# Shaping an antibody against a phage tail assembly chaperone

The surface we are covering is a largely helical face of the Kairosalinivirus tail assembly chaperone, with a hydrophobic patch, an acidic stretch beside it and a polar rim. Our binder is an antibody Fv. Every structure and binding outcome here is computed, and none has been measured.

Target sequence: MADYEIQGYEFNLVPRTKANIDSVQSIIEDNEEKRRKMIQFVQDLAEDKDDPTDLDTDEAEAKAKEELGYAEVMNQWELRRAIFKEALSGPTDQLDMEQVTWDQLEEVRTDFLPPSMRYLDVLDAS

Starting antibody: VH: QVQLVQSEAEVKKPGSSVKVSCKASGGSFSDNIISWVRQAPGQGLEWMGGIFVVVTFANYAQKFQGRVTITADKSTSTAYMELSSLRSEDTAVYYCARNDDDFSFVVAWIYDYWGQGTLVTVSS VL: DIQMTQSPSSLSASVGDRVTITCRASQSIKSKLNWYQQKPGKAPKLLIYAASNLHSGVPSRFSGSGSGTDFTLTISSLQPEDFATYYCQQDSTLAATFGQGTKVEIK

Predicted starting complex, target first:
């Protein structure tokens, strides 16, 4: 019996092996590190100004991306979709991801990485 | 669903300090940009400052520089705003606000989620 | 700091009227302007971001336009639930400056 049925397709959680947990956790950790470094760079630019509130945010973000060489940082929807695809065994490529709800994404994330298994509190605000 | 729940209303004397809390639930607190915006009775919205939680980088409006401190506690998913040397002009509703989850990756002040507001009354 | 000036400070209009509110920045903010609606006793609600993008769930009678220093919020056909105060806010810098607000009263 499948763990989930979504849009007529059946899915199961991948086994919680060290490799599979590490793979999902690396998606989270890599994205967090990119955002942290980007915001740290923005902070450094702001602290060089007489009035930090004068810093143009588009220019600061563009400079940070250029200097750090980063691809796009995922937002919370994109991050959860990446976790969803990594944590499931089944035909995720057949899904219309725009029709996958926040609740469905969150259910898979929390089923695969319950709070007792996480060493970071990045995604668990409650 | 993101929720921001603020601490209770307070009555303060001039010269004292107030610390208002803003507990976030839902989403990732470390990715939040939390701002504090106040509104005096019958007046408009006034940005006080904000914090990039991920690196604990706080930034303040010039008017409040030296009187306001904005902090965050990742372990409790709670942001704080402390305003010192209170005057009667500081009587206001104090809101916390944060970006939508679609915007949490950018340096942008687009406030989709707001706390319920905390009334701080300063009277002698 | 960038100053945001709204006009008018208040207005009265009838249901069905076209309402226009303007916002002027003291320097170019490109398209980095957001509009909020606030009803008495409530927190503000985002209507429009980046000058012209309608936020999810906001009725299509609301629209925004402008770039640089001059911006407009338009309500094409005023409804009774649109009685509120409207604020513009810039986010082109690390300071999130608000306009002083425009109160819209229904006749």
């Amino acid at each position: 019996m499948a763990d989930y049925e979504i849009q007529g397709y059946e899915f199961n959680l991948v086994p919680r092996t060290k490799a599979n947990i590490d793979s999902v956790q690396s998606i989270i950790e890599d994205n967090e590190e990119k955002r942290r470094k980007m915001i740290q760079f923005v902070q450094d630019l702001a602290e060089d100004k007489d009035d930090p509130t004068d810093l143009d945010t588009d220019e600061a973000e563009a400079k940070a991306k250029e200097e750090l060489g980063y691809a796009e940082v995922m937002n919370q929807w994109e991050l959860r979709r990446a976790i969803f695809k990594e944590a499931l065994s089944g035909p995720t490529d057949q899904l219309d991801m725009e029709q996958v709800t926040w609740d469905q994404l969150e259910e898979v994330r929390t089923d695969f990485l319950p709070p007792s298994m996480r060493y970071l509190d990045v995604l668990d605000a409650s | 669903q993101v929720q921001l729940v603020q601490s209770e209303a307070e009555v303060k004397k001039p010269g004292s300090s107030v610390k208002v809390s803003c507990k976030a639930s839902g989403g990732s607190f470390s990715d939040n940009i939390i701002s504090w915006v106040r509104q005096a009775p019958g007046q408009g919205l006034e940005w006080m400052g904000g914090i990039f939680v991920v690196v604990t980088f706080a930034n303040y409006a010039q008017k409040f520089q030296g009187r306001v401190t904005i902090t965050a506690d990742k372990s409790t998913s709670t942001a704080y705003m402390e305003l010192s040397s209170l005057r009667s002009e500081d009587t206001a509703v104090y809101y916390c606000a944060r970006n939508d989850d679609d915007f949490s990756f950018v340096v942008a002040w687009i406030y989709d989620y707001w706390g319920q507001g905390t009334l701080v009354t300063v009277s002698s | 700091d960038i100053q945001m000036t709204q006009s008018p400070s208040s207005l009265s209009a009838s249901v069905g009227d076209r309402v226009t509110i303007t916002c002027r920045a003291s320097q170019s903010i490109k398209s980095k302007l957001n509009w909020y609606q606030q009803k008495p006793g409530k927190a503000p609600k985002l209507l429009i971001y980046a000058a012209s993008n309608l936020h999810s769930g906001v009725p299509s009678r609301f629209s925004g336009s402008g770039s640089g220093t001059d911006f407009t919020l338009t309500i094409s056909s005023l409804q009774p639930e649109d009685f509120a105060t409207y604020y513009c806010q810039q986010d082109s810098t690390l300071a999130a400056t608000f306009g002083q607000g425009t109160k819209v009263e229904i006749k």

H: and L: mark the antibody's heavy and light chains, each numbered sequentially; residues without a prefix belong to the target. Initially, heavy CDR2 covers I39, heavy CDR3 reaches V42 and the rim at N75 to W77, and the light chain follows T53 to D58. The starting design is our current lead.

## The polar rim and the acidic stretch

Trial 1 is H:D31->L/H:D102->S/H:V106->R/L:D91->N. Of the two designs, the current lead is the better predicted binder. Leucine in heavy CDR1 still touches R35 but cannot keep aspartate's salt bridge or its hydrogen bond to Q76, and H:S102 lets go of W77. H:R106 finds E72, but the antibody shifts and the light chain loses its salt bridge to D56.

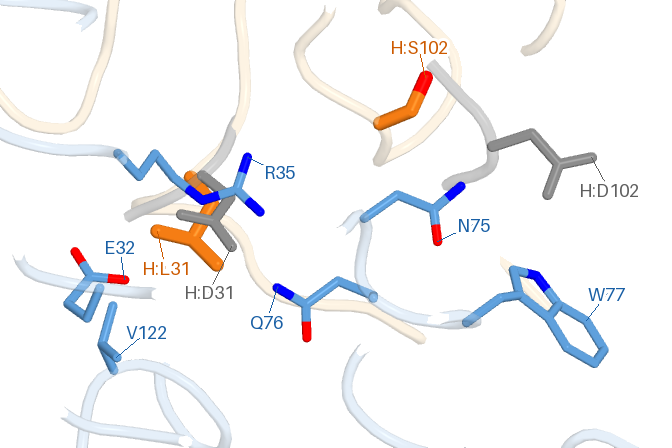
H:D31->L/H:D102->S near R35, N75, Q76 and W77, with old side chains gray, new ones orange and target residues blue. Throughout, dashed lines are the polar contacts of just the one model drawn; a bond that most other predictions lack is treated as absent in the text.

Trial 2 brings L:S92->A/L:L94->W, in light CDR3. Think of it as a large downgrade to predicted binding. Alanine preserves the backbone bonds to T57. Tryptophan reaches further, to V42 and A46, but trades leucine's backbone bond with L55 for one with T53. Its bulk may disturb the pairing of the two backbones.

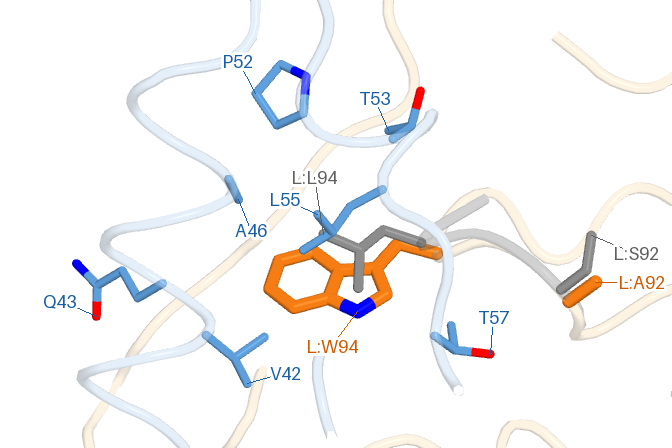
L:L94->W/L:S92->A beside V42, A46, T53, L55 and T57.

Trial 3 is H:D31->N/H:D102->R/H:S104->D/H:V107->L. The complex is predicted to be tighter than with the current lead. In heavy CDR3, H:R102 hydrogen-bonds through the backbone to W77 and lies against W102, H:D104 bonds to N75, and H:L107 exchanges V42 for M38. Together these seem to outweigh the salt bridge to R35 that H:N31 gives up. We carry all four forward.

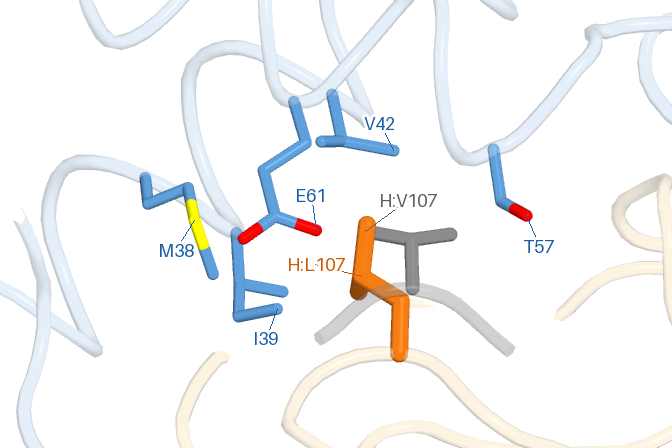
H:V107->L among M38, I39, V42, T57 and E61.

Trial 4 tests H:V106->L/L:S92->F. Between this variant and the current lead, the prediction favors neither. Leucine adds V73 to valine's contact with M38, and phenylalanine rests on D56. Losses elsewhere, including the L:K30 salt bridge to D56, may cancel those gains. The lead stays.

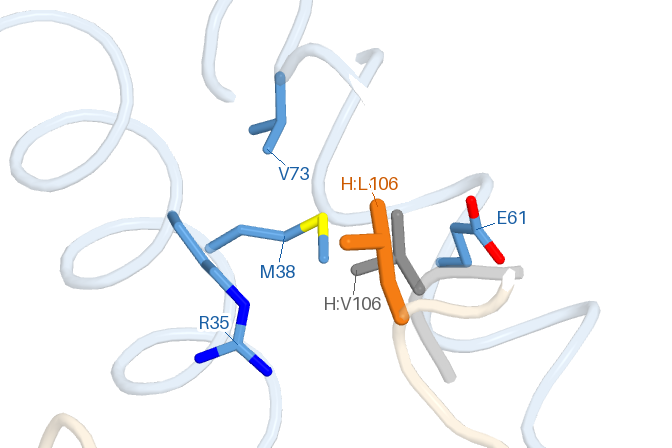
H:V106->L with R35, M38, E61 and V73.

Trial 5 is H:D104->W/L:S92->Q/L:T93->L/L:A95->H. Count this as a predicted downgrade. Glutamine adds hydrogen bonds to D56 and D58, but tryptophan abandons N75, and L:L93 lacks the hydroxyl that bonded to the T53 backbone. L:K30 again loses D56. Small polar groups may suit these sites better than bulk.

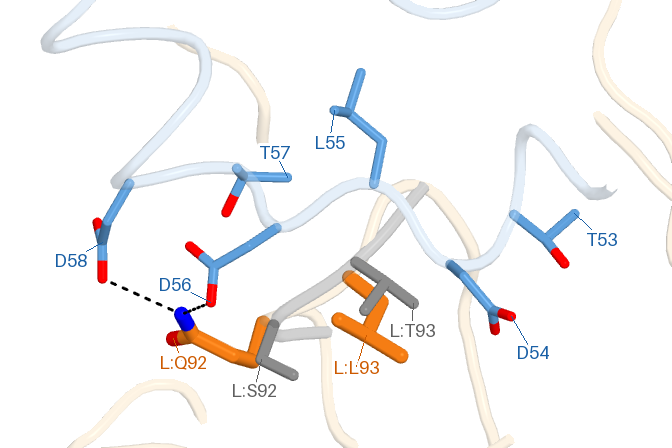
L:T93->L/L:S92->Q along T53 to D58.

## The hydrophobic patch and its neighbors

Trial 6 combines H:V55->I/H:F57->T/H:F105->S/H:V106->L. The modelled complex is likely tighter than the current lead's. In heavy CDR2, isoleucine keeps I39 and moves from R36 toward Q40 and Q43, while threonine still touches Q43. Position H:105 makes no lasting contact before or after. H:L106 spreads across R35, M38, Y70 and V73, a good setting for a longer nonpolar side chain, though it brought no net gain in trial 4.

Away from the replacements, H:G27 and H:S28 now pair with the backbone of the target's C-terminal tail, at A125 and L123. This variant becomes the current lead.

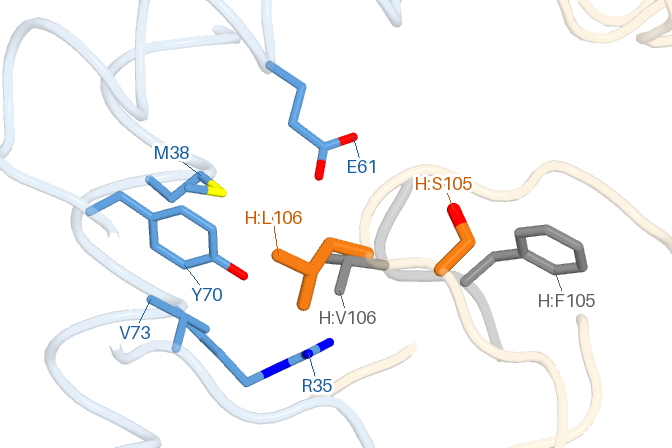
H:V106->L/H:F105->S near R35, M38, Y70 and V73.

Trial 7 is H:N59->G/H:R102->K/H:D104->N/L:K30->Y. Here the better predicted binder is the current lead. Glycine has no side chain to bond with Q43, lysine keeps W102 but loses W77, and tyrosine replaces salt bridges to D56 and D58 with neutral contacts to D56. H:N104 still bonds to N75, so the cost plausibly lies with the other changes.

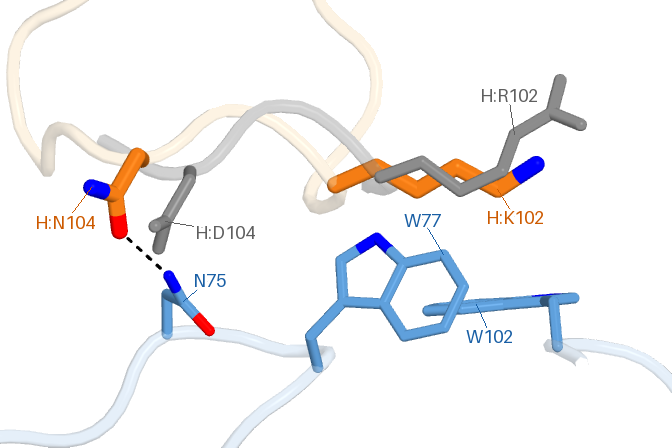
H:R102->K/H:D104->N beside N75, W77 and W102.

Trial 8 makes H:G26->Y/H:N31->L/H:I55->F/H:R102->K. Think of this as a major downgrade in expected binding. Leucine forfeits asparagine's hydrogen bonds to R35 and V122, lysine again loses W77, and tyrosine only grazes R118. Phenylalanine still covers I39, but the antibody shifts and its backbone pairing with the tail comes undone.

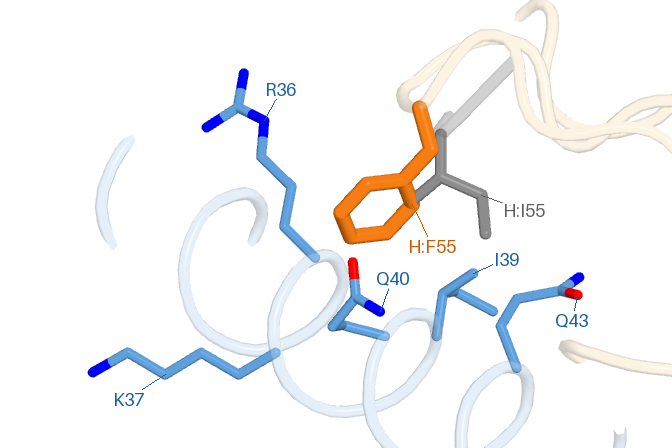
H:I55->F against R36, I39, Q40 and Q43.

Trial 9 is H:F29->V/H:S30->D/H:N59->W/H:L106->N. This complex is predicted to be looser than the current lead's. H:N106 hydrogen-bonds to R35 but leaves Y70 and V73, as we might expect of a polar group in a greasy spot. Tryptophan loses the bond to Q43, valine moves from A125 to L120, and the tail pairing disappears.

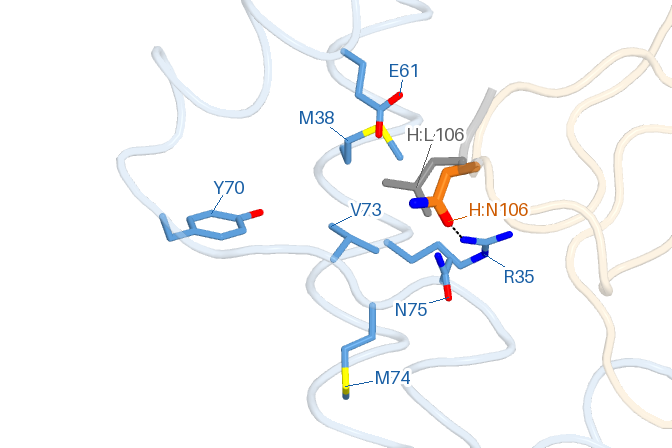
H:L106->N among R35, M38, Y70 and V73.

Trial 10 pairs H:F52->H/L:S92->Y. Of the two designs, the current lead is expected to bind better. Histidine still touches I39, though it is a more polar partner than phenylalanine, and tyrosine adds a hydrogen bond to D56. The tail pairing is lost too, which these local contacts do not explain.

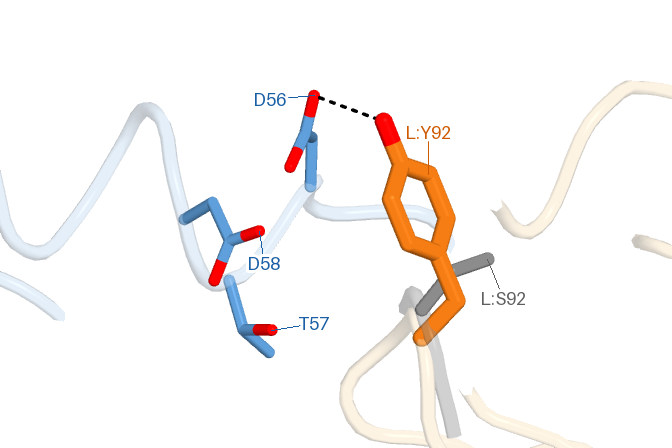
L:S92->Y beside D56, T57 and D58.

Trial 11 is H:G27->R/H:R102->A/L:D91->E/L:L94->E. Read it as a steep predicted downgrade. H:R27 gives up the tail backbone for a salt bridge to E106, which puts it close to the like charges of R80 and R109. Alanine loses W77. L:E94 bonds to Q43 but releases T53, and it brings negative charge toward an already acidic stretch.

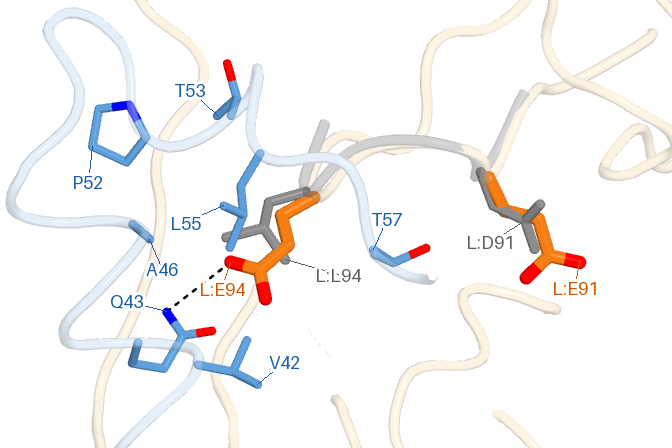
L:L94->E/L:D91->E near Q43, T53, L55 and T57.

Trial 12 is H:V54->I/H:L107->F. The computed complex is likely tighter than with the current lead. Isoleucine keeps R36 and I39 and extends to E32 and R35. Phenylalanine lies on V42, T57 and E61, giving up I39. Nearby, H:D104 trades its hydrogen bond to N75 for a salt bridge with R35 and a bond to the Q76 backbone. Modestly larger nonpolar groups may fill this surface better, and we keep both.

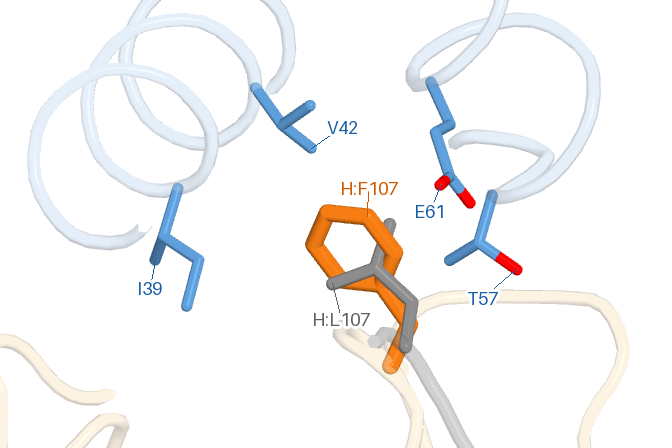
H:L107->F with I39, V42, T57 and E61.

## The tail and the light-chain edge

Trial 13 is H:S28->F/H:S30->Y/H:D104->S/L:A95->L. The better binder, by prediction, is the current lead. The aromatic rings leave L123 and V122 for other neighbors, including L120, and the antibody shifts. Serine cannot maintain the salt bridge to R35, and L:L95 loses alanine's backbone bond with T53.

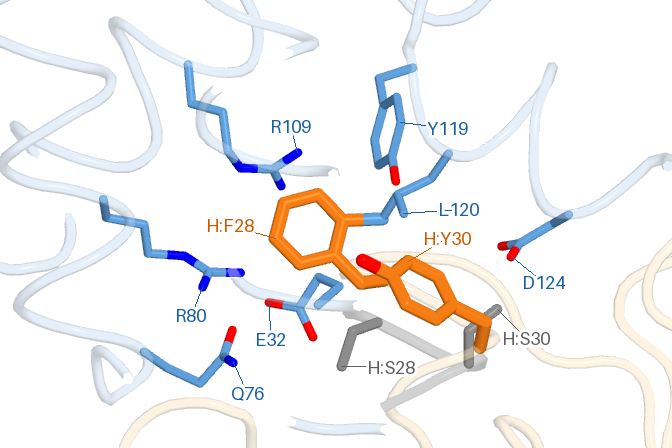
H:S28->F/H:S30->Y near E32, R80, R109, Y119 and L120.

Trial 14 tries H:S28->Y/L:K30->R. Think of it as a downgrade to modelled binding. Arginine preserves the salt bridges to D56 and D58, so suspicion falls on tyrosine. It bonds to R109, but serine's pairing with L123 goes, along with the neighboring contacts to A125.

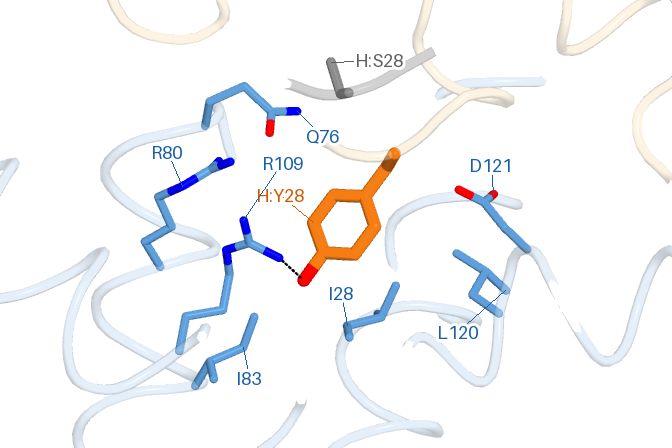
H:S28->Y with R80, R109 and L120.

Trial 15 is H:S28->Y/L:L94->K. The complex is expected to be looser than the current lead's. Lysine retains leucine's backbone bonds and adds a hydrogen bond to Q43, while tyrosine again swaps L123 for R109. Every ring tried at H:28 loses L123, suggesting that this position needs to stay small, although none was tested alone.

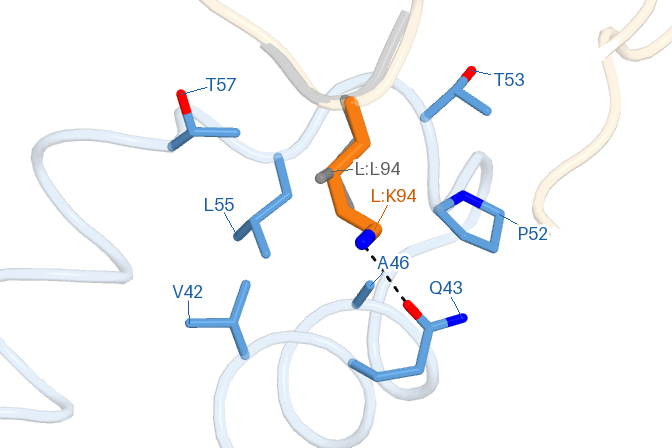
L:L94->K beside Q43, A46, T53 and L55.

## The whole interface

The best design is the one from trial 12, which also carries the replacements from trials 3 and 6. It is predicted to bind far better than the starting antibody, with a confidently modelled interface.

Final antibody: VH: QVQLVQSEAEVKKPGSSVKVSCKASGGSFSNNIISWVRQAPGQGLEWMGGIFVIITTANYAQKFQGRVTITADKSTSTAYMELSSLRSEDTAVYYCARNDDRFDSLFAWIYDYWGQGTLVTVSS VL: DIQMTQSPSSLSASVGDRVTITCRASQSIKSKLNWYQQKPGKAPKLLIYAASNLHSGVPSRFSGSGSGTDFTLTISSLQPEDFATYYCQQDSTLAATFGQGTKVEIK

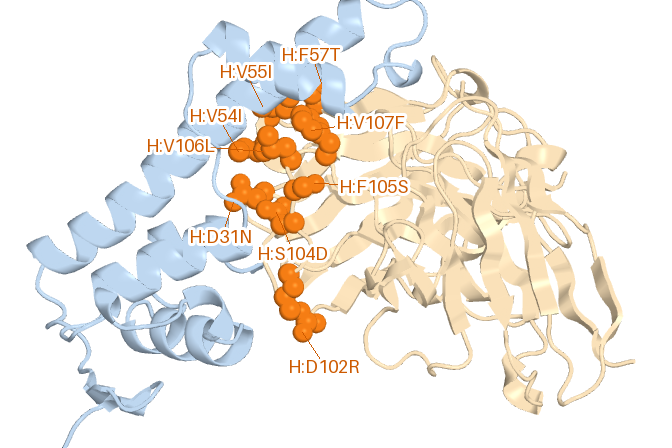
The final complex, with the target pale blue, the antibody pale orange and side chains that differ from the start as orange spheres.

So what does this target want? Since replacements came in groups, each preference is an inference. Over M38, I39 and V42, the predictions favor nonpolar side chains: H:F52, H:I54, H:I55, H:L106 and H:F107. Around that patch they favor polar partners, with H:N31 and H:D104 at R35, H:N59 at Q43, and arginine at H:102 beside W77 and W102.

At the edges, the predictions favor backbone pairing. That means small residues at H:27 and H:28 for the tail, and the original L:S92 to L:A95 along T53 to T57, with positive charge at L:30 and L:32 facing D56 and D58. They disfavor rings at H:28, tryptophan or glutamate at L:94, leucine at H:31, and new side-chain contacts that come at the expense of backbone hydrogen bonds.